# Redesigning a minibinder against RAD1

The starting design is a 65-residue minibinder that lays its second strand alongside a strand of RAD1 homolog, a DNA damage checkpoint protein, here from jawed vertebrates. All structures and outcomes described are computed predictions, not laboratory measurements.

Target sequence: MPLSTQSQGDDEQYVLVANLDNARNLSNILKAITFKDHAIFTATTNGLKVTVEDSKCLQANAFIQAEIFQEFTIREDLVAFQINLTVLLDCLNIFGGTTTPGVSTALRMCYRGYGYPLTLFLEEGGVVTVYIIHFWETKSS

Starting binder: NEEDEDKEIYTFKIEVEYAGMILTIILLFRKKDEKEAEKRMRKIVKKIKKALGGDNKYIITRIKN

Structure prediction before any mutation:
């Protein structure tokens, strides 16, 4: 069952939905810029920006255009959240990274907005795994 | 901090065809001179190539203010 056929009832609650047929593409992009444990994801109608900052010396920004997602739906002008890259990368690799020809891990990433967790639906070979990644409030200036 | 006051921002754009798109990565370095920033940038590009594939074509551009 493709993830796209099972998720219709939840789409009305999300401010961001992003689907990728191959989660490894996101995983590899994140690995390329993993200089710290945390990244800021910033989504607009143009796509997804991932920012990693080593506080004094380096900022890396990867830009992933909306057009490469099989679905990229955003209901606000800007959606941003901070996520632990180690946790996210572990989730994206749930099926071990072993590549059977013609088989890949599909990803559906859903976010309801401030105060709610990030939800990941991952599917490979008919097996679906759901991860709920909770954020905790951090005071910032 | 006197050393932080002497540092400038050096910006590099890295473009690579990956996963059916041109992926753009913007690196900003706070360093005392361009030589130090380029040295660090080349180390980061090595990591990027390891993650995305060393056989891809990478275009690196210095962006000036």
């Amino acid at each position: 069952m493709p993830l796209s056929t099972q998720s219709q009832g939840d789409d009305e609650q999300y401010v961001l939905v992003a689907n990728l047929d191959n989660a490894r593409n996101l995983s590899n992009i994140l690995k390329a810029i993993t200089f710290k444990d945390h990244a800021i994801f910033t989504a607009t109608t143009n796509g997804l920006k991932v920012t990693v900052e080593d506080s004094k010396c380096l900022q890396a920004n990867a830009f992933i255009q909306a057009e490469i997602f099989q679905e990229f739906t955003i209901r606000e002008d800007l959606v941003a959240f901070q996520i632990n890259l180690t946790v996210l990368l572990d989730c994206l690799n749930i099926f071990g990274g072993t590549t059977t020809p013609g088989v890949s891990t599909a990803l559906r990433m859903c976010y309801r907005g401030y105060g709610y967790p990030l939800t990941l639906f991952l599917e490979e070979g008919g097996v679906v795994t759901v991860y709920i990644i909770h954020f905790w409030e951090t005071k910032s200036s | 901090n006197e050393e932080d006051e002497d540092k400038e921002i050096y910006t590099f754009k890295i473009e690579v065809e990956y996963a059916g798109m041109i992926l753009t990565i913007i690196l900003l370095f706070r360093k005392k001179d361009e030589k130090e920033a380029e040295k660090r940038m080349r180390k980061i590009v090595k990591k990027i190539k390891k993650a995305l594939g060393g056989d891809n074509k990478y275009i690196i551009t210095r962006i000036k203010n």

The binder's Thr24, Ile26, Leu28 and Arg30 form backbone hydrogen bonds with target Phe63, Asn61, Gln59 and Cys57, respectively. Its first strand and second helix meet the target helix around Asn28. Below, residues belong to the binder unless marked as the target's, and each candidate is compared with the parent, the best design so far.

## 1. Leu23Lys + Ile25Met

Q: What does Leu23Lys + Ile25Met do in the second strand?

A: It is predicted to be strongly deleterious. Leu23 originally touches target Ile29, and Ile25 meets target Ile33 and Ala62. The candidate cannot be placed reliably, perhaps because a charge suits this nonpolar patch poorly.

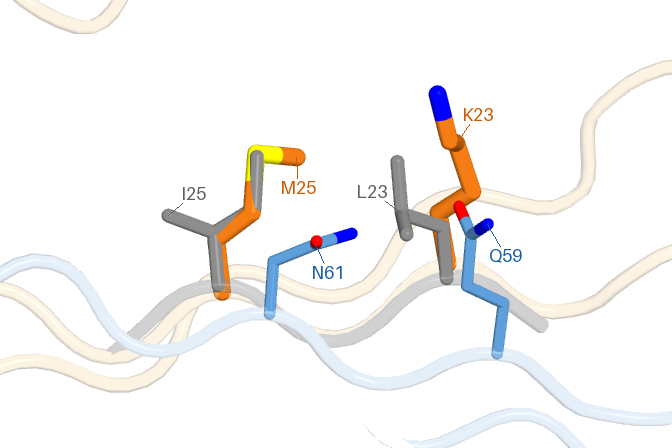
Leu23Lys + Ile25Met near target Gln59 and Asn61, with the old binder overlaid on the new pose (old side chains gray, new orange, target residues blue). The close-ups each come from a single predicted structure, whose polar contacts are dashed; the text goes by what most predictions agree on, which may be fewer bonds.

## 2. Leu23Ile + Leu52Gln

Q: How does Leu23Ile + Leu52Gln fare?

A: It badly underperforms in silico, with no dependable binding geometry. Both leucines contact target Ile29, Leu52 from the second helix. A reshaped side chain and a polar amide may cover it less well.

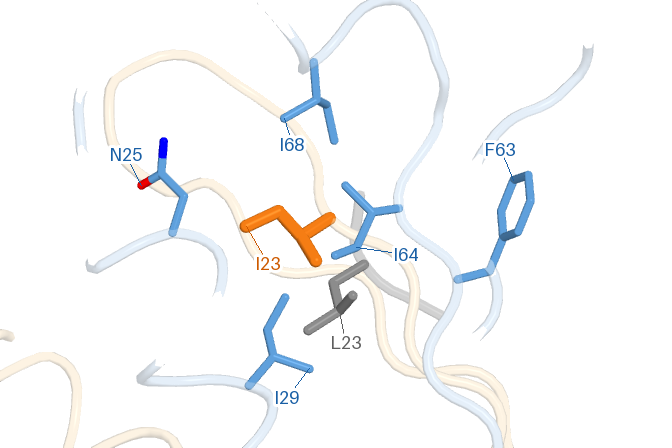
Leu23Ile near target Ile29, Phe63 and Ile64.

## 3. Tyr18Glu + Met21Ser

Q: What follows from Tyr18Glu + Met21Ser?

A: The pair is expected to hurt greatly. Tyr18 lies against target Asn25 and Ile29 and hydrogen-bonds to target Asn28, while Met21 meets target Ile68. Smaller polar replacements plausibly sacrifice that packing, though their placement is uncertain.

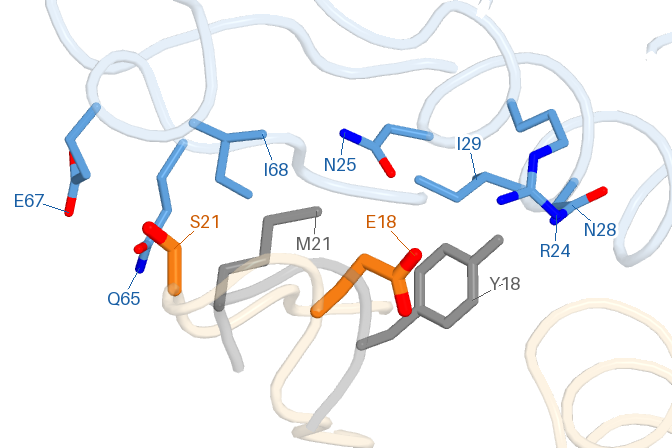
Tyr18Glu + Met21Ser near target Asn25, Asn28, Ile29 and Ile68.

## 4. Leu28Val + Leu52Lys

Q: What about Leu28Val + Leu52Lys?

A: It is computed to be highly unfavorable, and its pose is unreliable. In the parent, Leu28 pairs with target Gln59, and Leu52 covers target Asn28 and Ile29. Burying lysine could be costly, but valine may contribute too.

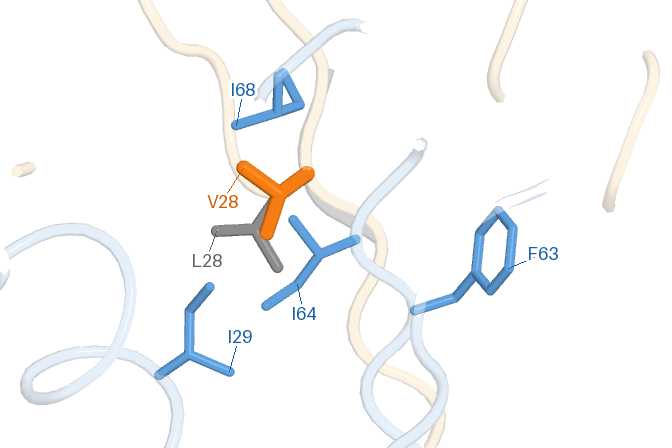
Leu28Val, with the old binder overlaid on the new pose, and target Ile29, Phe63 and Ile64.

## 5. Leu23Ile + Leu52Ile

Q: How does Leu23Ile + Leu52Ile compare?

A: This candidate underperforms by a wide margin in silico and has no clear docking position. Both neighbors of target Ile29 stay hydrophobic, suggesting that shape matters at one or both sites.

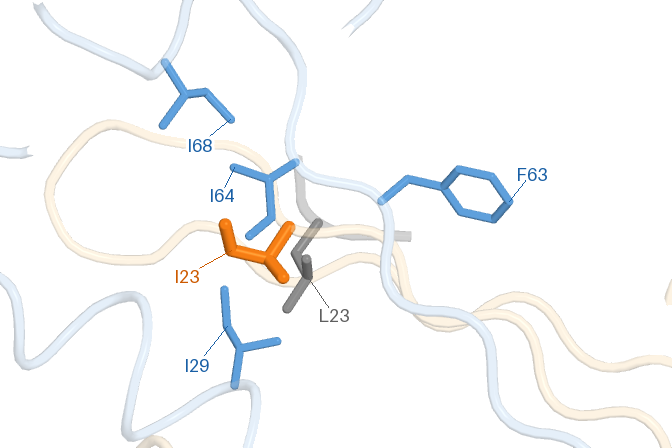
Leu23Ile with target Ile29, Ile64 and Ile68.

## 6. Arg30Lys

Q: Does Arg30Lys change anything?

A: It is predicted to be neutral, and the parent stays. Lysine keeps the hydrogen bond to target Cys57, which involves only backbone atoms.

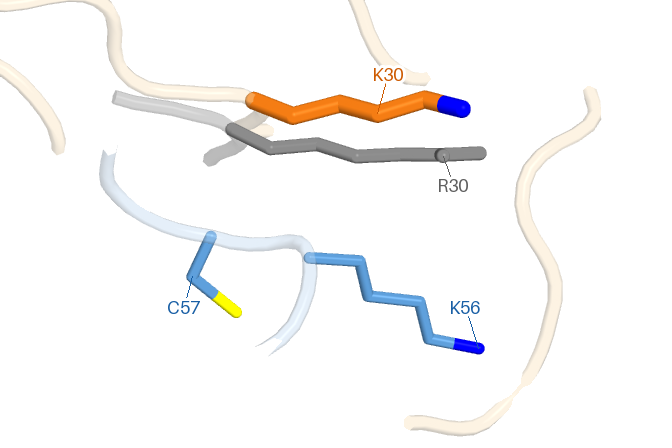
Arg30Lys beside target Lys56 and Cys57.

## 7. Met21Val + Phe29Val

Q: What comes of Met21Val + Phe29Val?

A: The computed effect is neutral, so neither is kept. Val21 retains target Ile68 and adds target Glu67, while Val29 only grazes target Leu58, where phenylalanine rested. New contacts elsewhere, including Ala19 with target Ile68, may compensate.

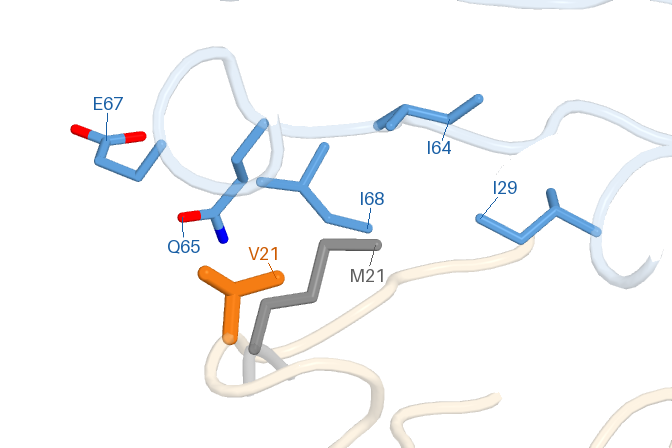
Met21Val near target Glu67 and Ile68.

## 8. Leu23Phe

Q: What does Leu23Phe do alone?

A: It is expected to hurt. Leucine's contact with target Ile29 gives way to an uncertain pose, so the larger, rigid ring may fit poorly.

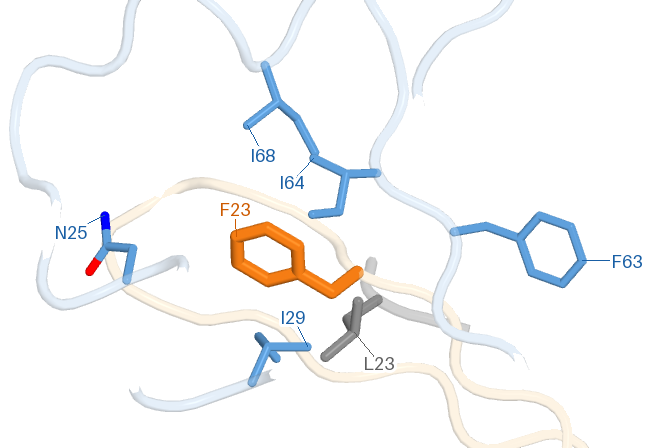
Leu23Phe near target Ile29, Phe63 and Ile64.

## 9. Leu23Phe + Ile26Met

Q: And Leu23Phe + Ile26Met?

A: This is also computed to be unfavorable, with no trustworthy pose. Ile26 originally leans against target Phe63, and flexible methionine apparently cannot offset Phe23.

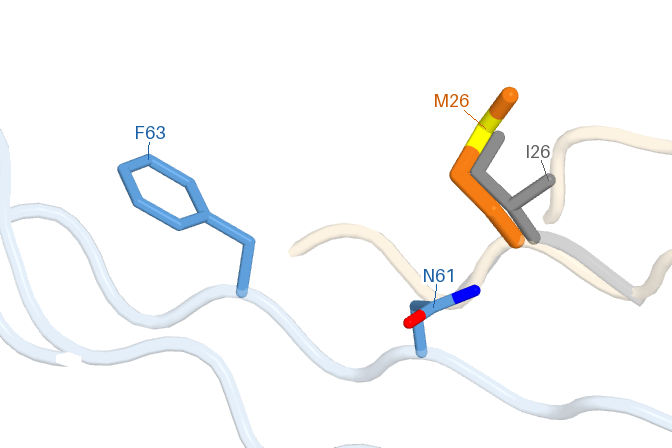
Ile26Met beside target Asn61 and Phe63.

## 10. Leu28Ile + Lys47Gln

Q: How does Leu28Ile + Lys47Gln fare?

A: It far outperforms the parent in silico and replaces it. Ile28 preserves the backbone bond and packing with target Gln59, and its beta branching generally suits strands. In the second helix, Lys47 only brushed target Phe35, whereas Gln47 hydrogen-bonds to the backbone of target Lys31 and Ala32, possibly capping that helix's end. Either substitution could contribute.

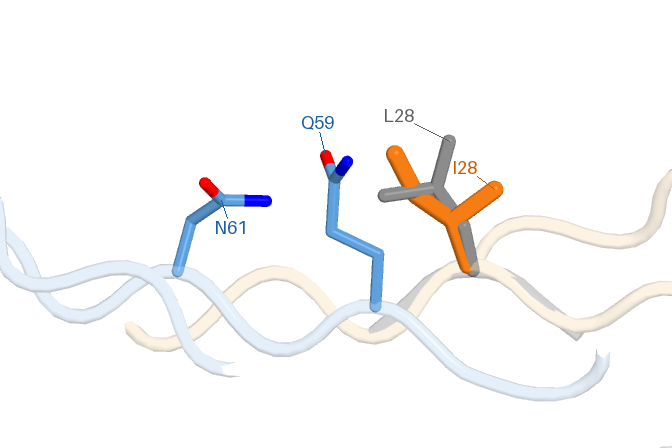
Leu28Ile beside target Gln59 and Asn61.

## 11. Tyr18Ser

Q: What does Tyr18Ser do in the first strand?

A: It is predicted to be deleterious. Serine, probably too short, loses tyrosine's contacts with target Asn25, Asn28 and Ile29. The strand pairing also shifts, with Ile22 replacing Thr24 opposite target Phe63.

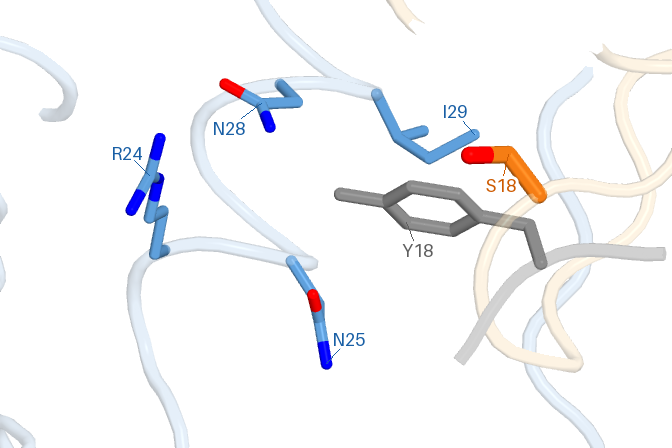
Tyr18Ser near target Asn25, Asn28 and Ile29.

## 12. Met21Leu + Phe29Ile

Q: What is the effect of Met21Leu + Phe29Ile?

A: The pair is expected to help and is carried forward. Position 21 trades target Ile64 for Glu67 while keeping target Ile68, and the Ile22 backbone gains a hydrogen bond to target Gln65. Binder Ile29 has less contact with target Leu58 than phenylalanine had, so the source of the gain is unclear.

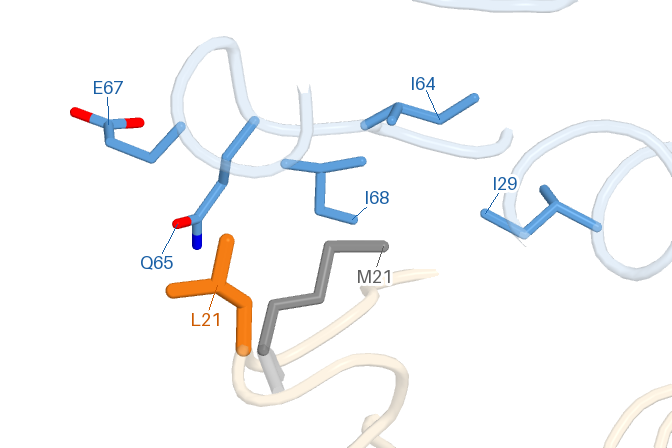
Met21Leu near target Gln65, Glu67 and Ile68.

## 13. Glu3Asp + Gln47Lys

Q: How does Glu3Asp + Gln47Lys compare?

A: It underperforms in silico. Position 3, in the first helix, makes no lasting target contact either way. Lys47 still meets target Phe35 but loses the hydrogen bond to target Lys31, the likelier cause.

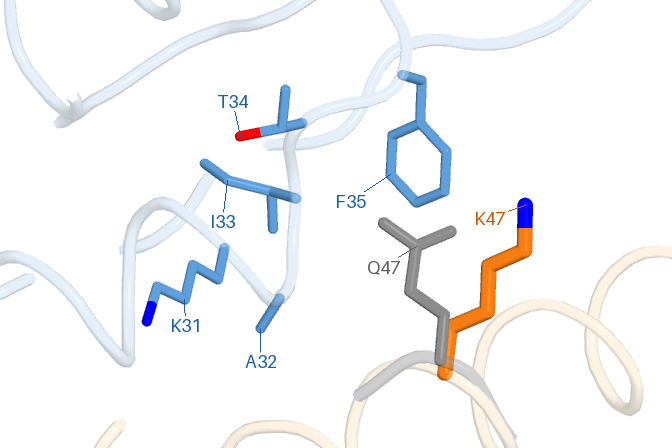
Gln47Lys near target Lys31, Ala32 and Phe35.

## 14. Thr24Pro

Q: What happens with Thr24Pro in the second strand?

A: It is computed to be favorable, giving a new parent. Like threonine, proline rests against target Phe63 and bonds to its backbone; despite lacking an amide hydrogen, it can accept a bond through its carbonyl. These unchanged contacts do not explain the gain, though a stiffer backbone might.

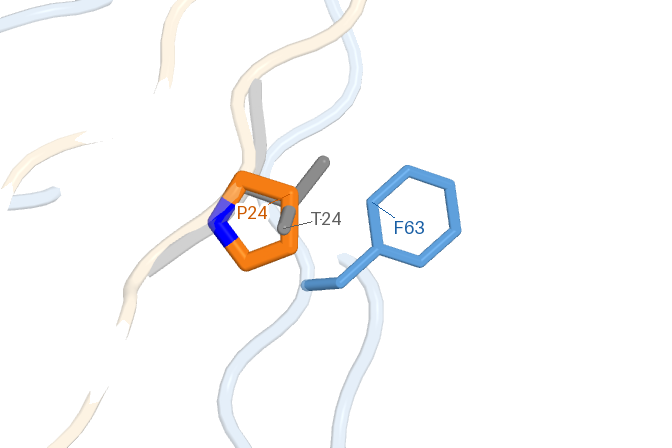
Thr24Pro beside target Phe63.

## 15. Glu3Asn + Leu21Met

Q: Does Glu3Asn + Leu21Met make a difference?

A: The prediction is neutral, and the parent stands. Asn3 stays off the interface, while Met21 exchanges target Gln65 and Glu67 for Ile64. Both leucine and methionine reach target Ile68, which may suffice.

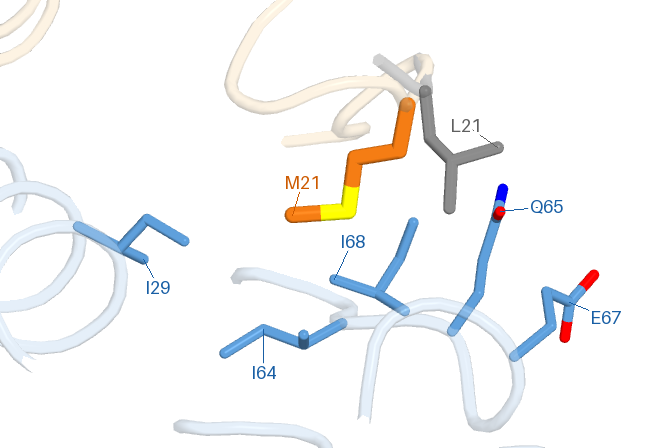
Leu21Met near target Ile64 and Ile68.

## 16. Ala19Ile + Leu23Tyr

Q: What about Ala19Ile + Leu23Tyr?

A: It is predicted to be severely deleterious. Loop position 19 still only skims the target. Tyr23 leaves target Ile29 and Ile64 for Phe63, and Leu21 loses target Glu67 and Ile68. The bulky ring may force this rearrangement, which new hydrogen bonds apparently cannot offset.

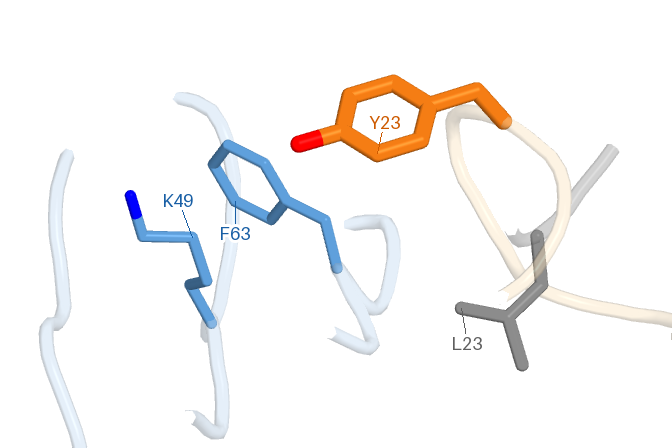
Leu23Tyr, with the old binder overlaid on the new pose, and target Lys49 and Phe63.

## 17. Tyr18Gln + Gln47Ile

Q: What results from Tyr18Gln + Gln47Ile?

A: It is expected to hurt substantially. Gln18 hardly reaches target Asn28, giving up tyrosine's packing and hydrogen bond. Ile47 keeps target Phe35, but its side chain cannot bond to the backbone of target Lys31 and Ala32. Both losses may matter.

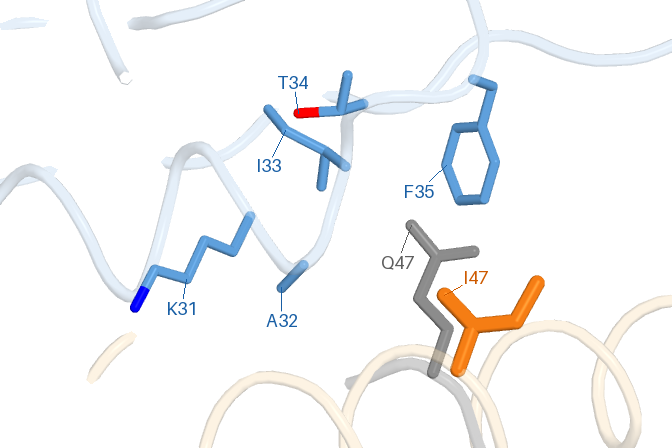
Gln47Ile near target Lys31, Ala32 and Phe35.

## 18. Ile26Glu

Q: How does Ile26Glu fare?

A: It is neutral in silico and is not adopted. Glutamate keeps the backbone pairing with target Asn61 and adds a hydrogen bond to it, perhaps balancing lost packing against target Phe63.

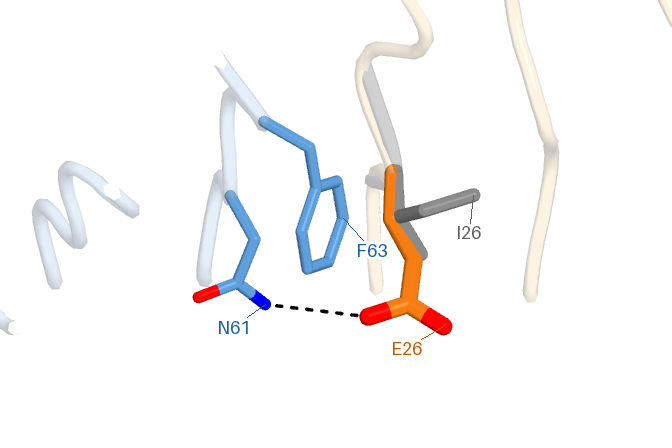
Ile26Glu beside target Asn61 and Phe63.

## What this target wants

The best design is candidate 14, which far outperforms the start in silico and has a confidently predicted interface. It carries Met21Leu + Thr24Pro + Leu28Ile + Phe29Ile + Lys47Gln.

Final binder: NEEDEDKEIYTFKIEVEYAGLILPIILIIRKKDEKEAEKRMRKIVKQIKKALGGDNKYIITRIKN

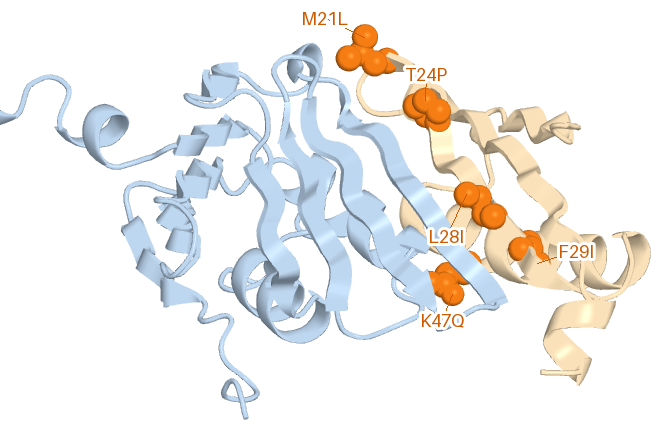
The final complex, with the target pale blue, the binder pale orange and side chains that differ from the start as orange spheres.

The predictions favor a strand paired with the target through binder positions 24, 26, 28 and 30. Proline is preferred to threonine at 24, while 26 tolerates glutamate and 30 lysine. Alongside, Ile44, Ile48, Ala51 and Leu52 cover the target surface around Ile29, Ala32 and Phe35. Binder Asp4 and Arg40 form salt bridges with target Lys56 and Asp54, respectively.

They also favor tyrosine at 18, leucine at 23 and 52, a nonpolar side chain at 21, and a hydrogen-bonding glutamine at 47 together with isoleucine at 28. The evidence for 21, 28, 47 and 52 comes only from paired substitutions. The changes to avoid, by these predictions, are those around target Ile29: smaller polar residues at 18, aromatic rings at 23, and probably charged, polar or beta-branched replacements for either leucine.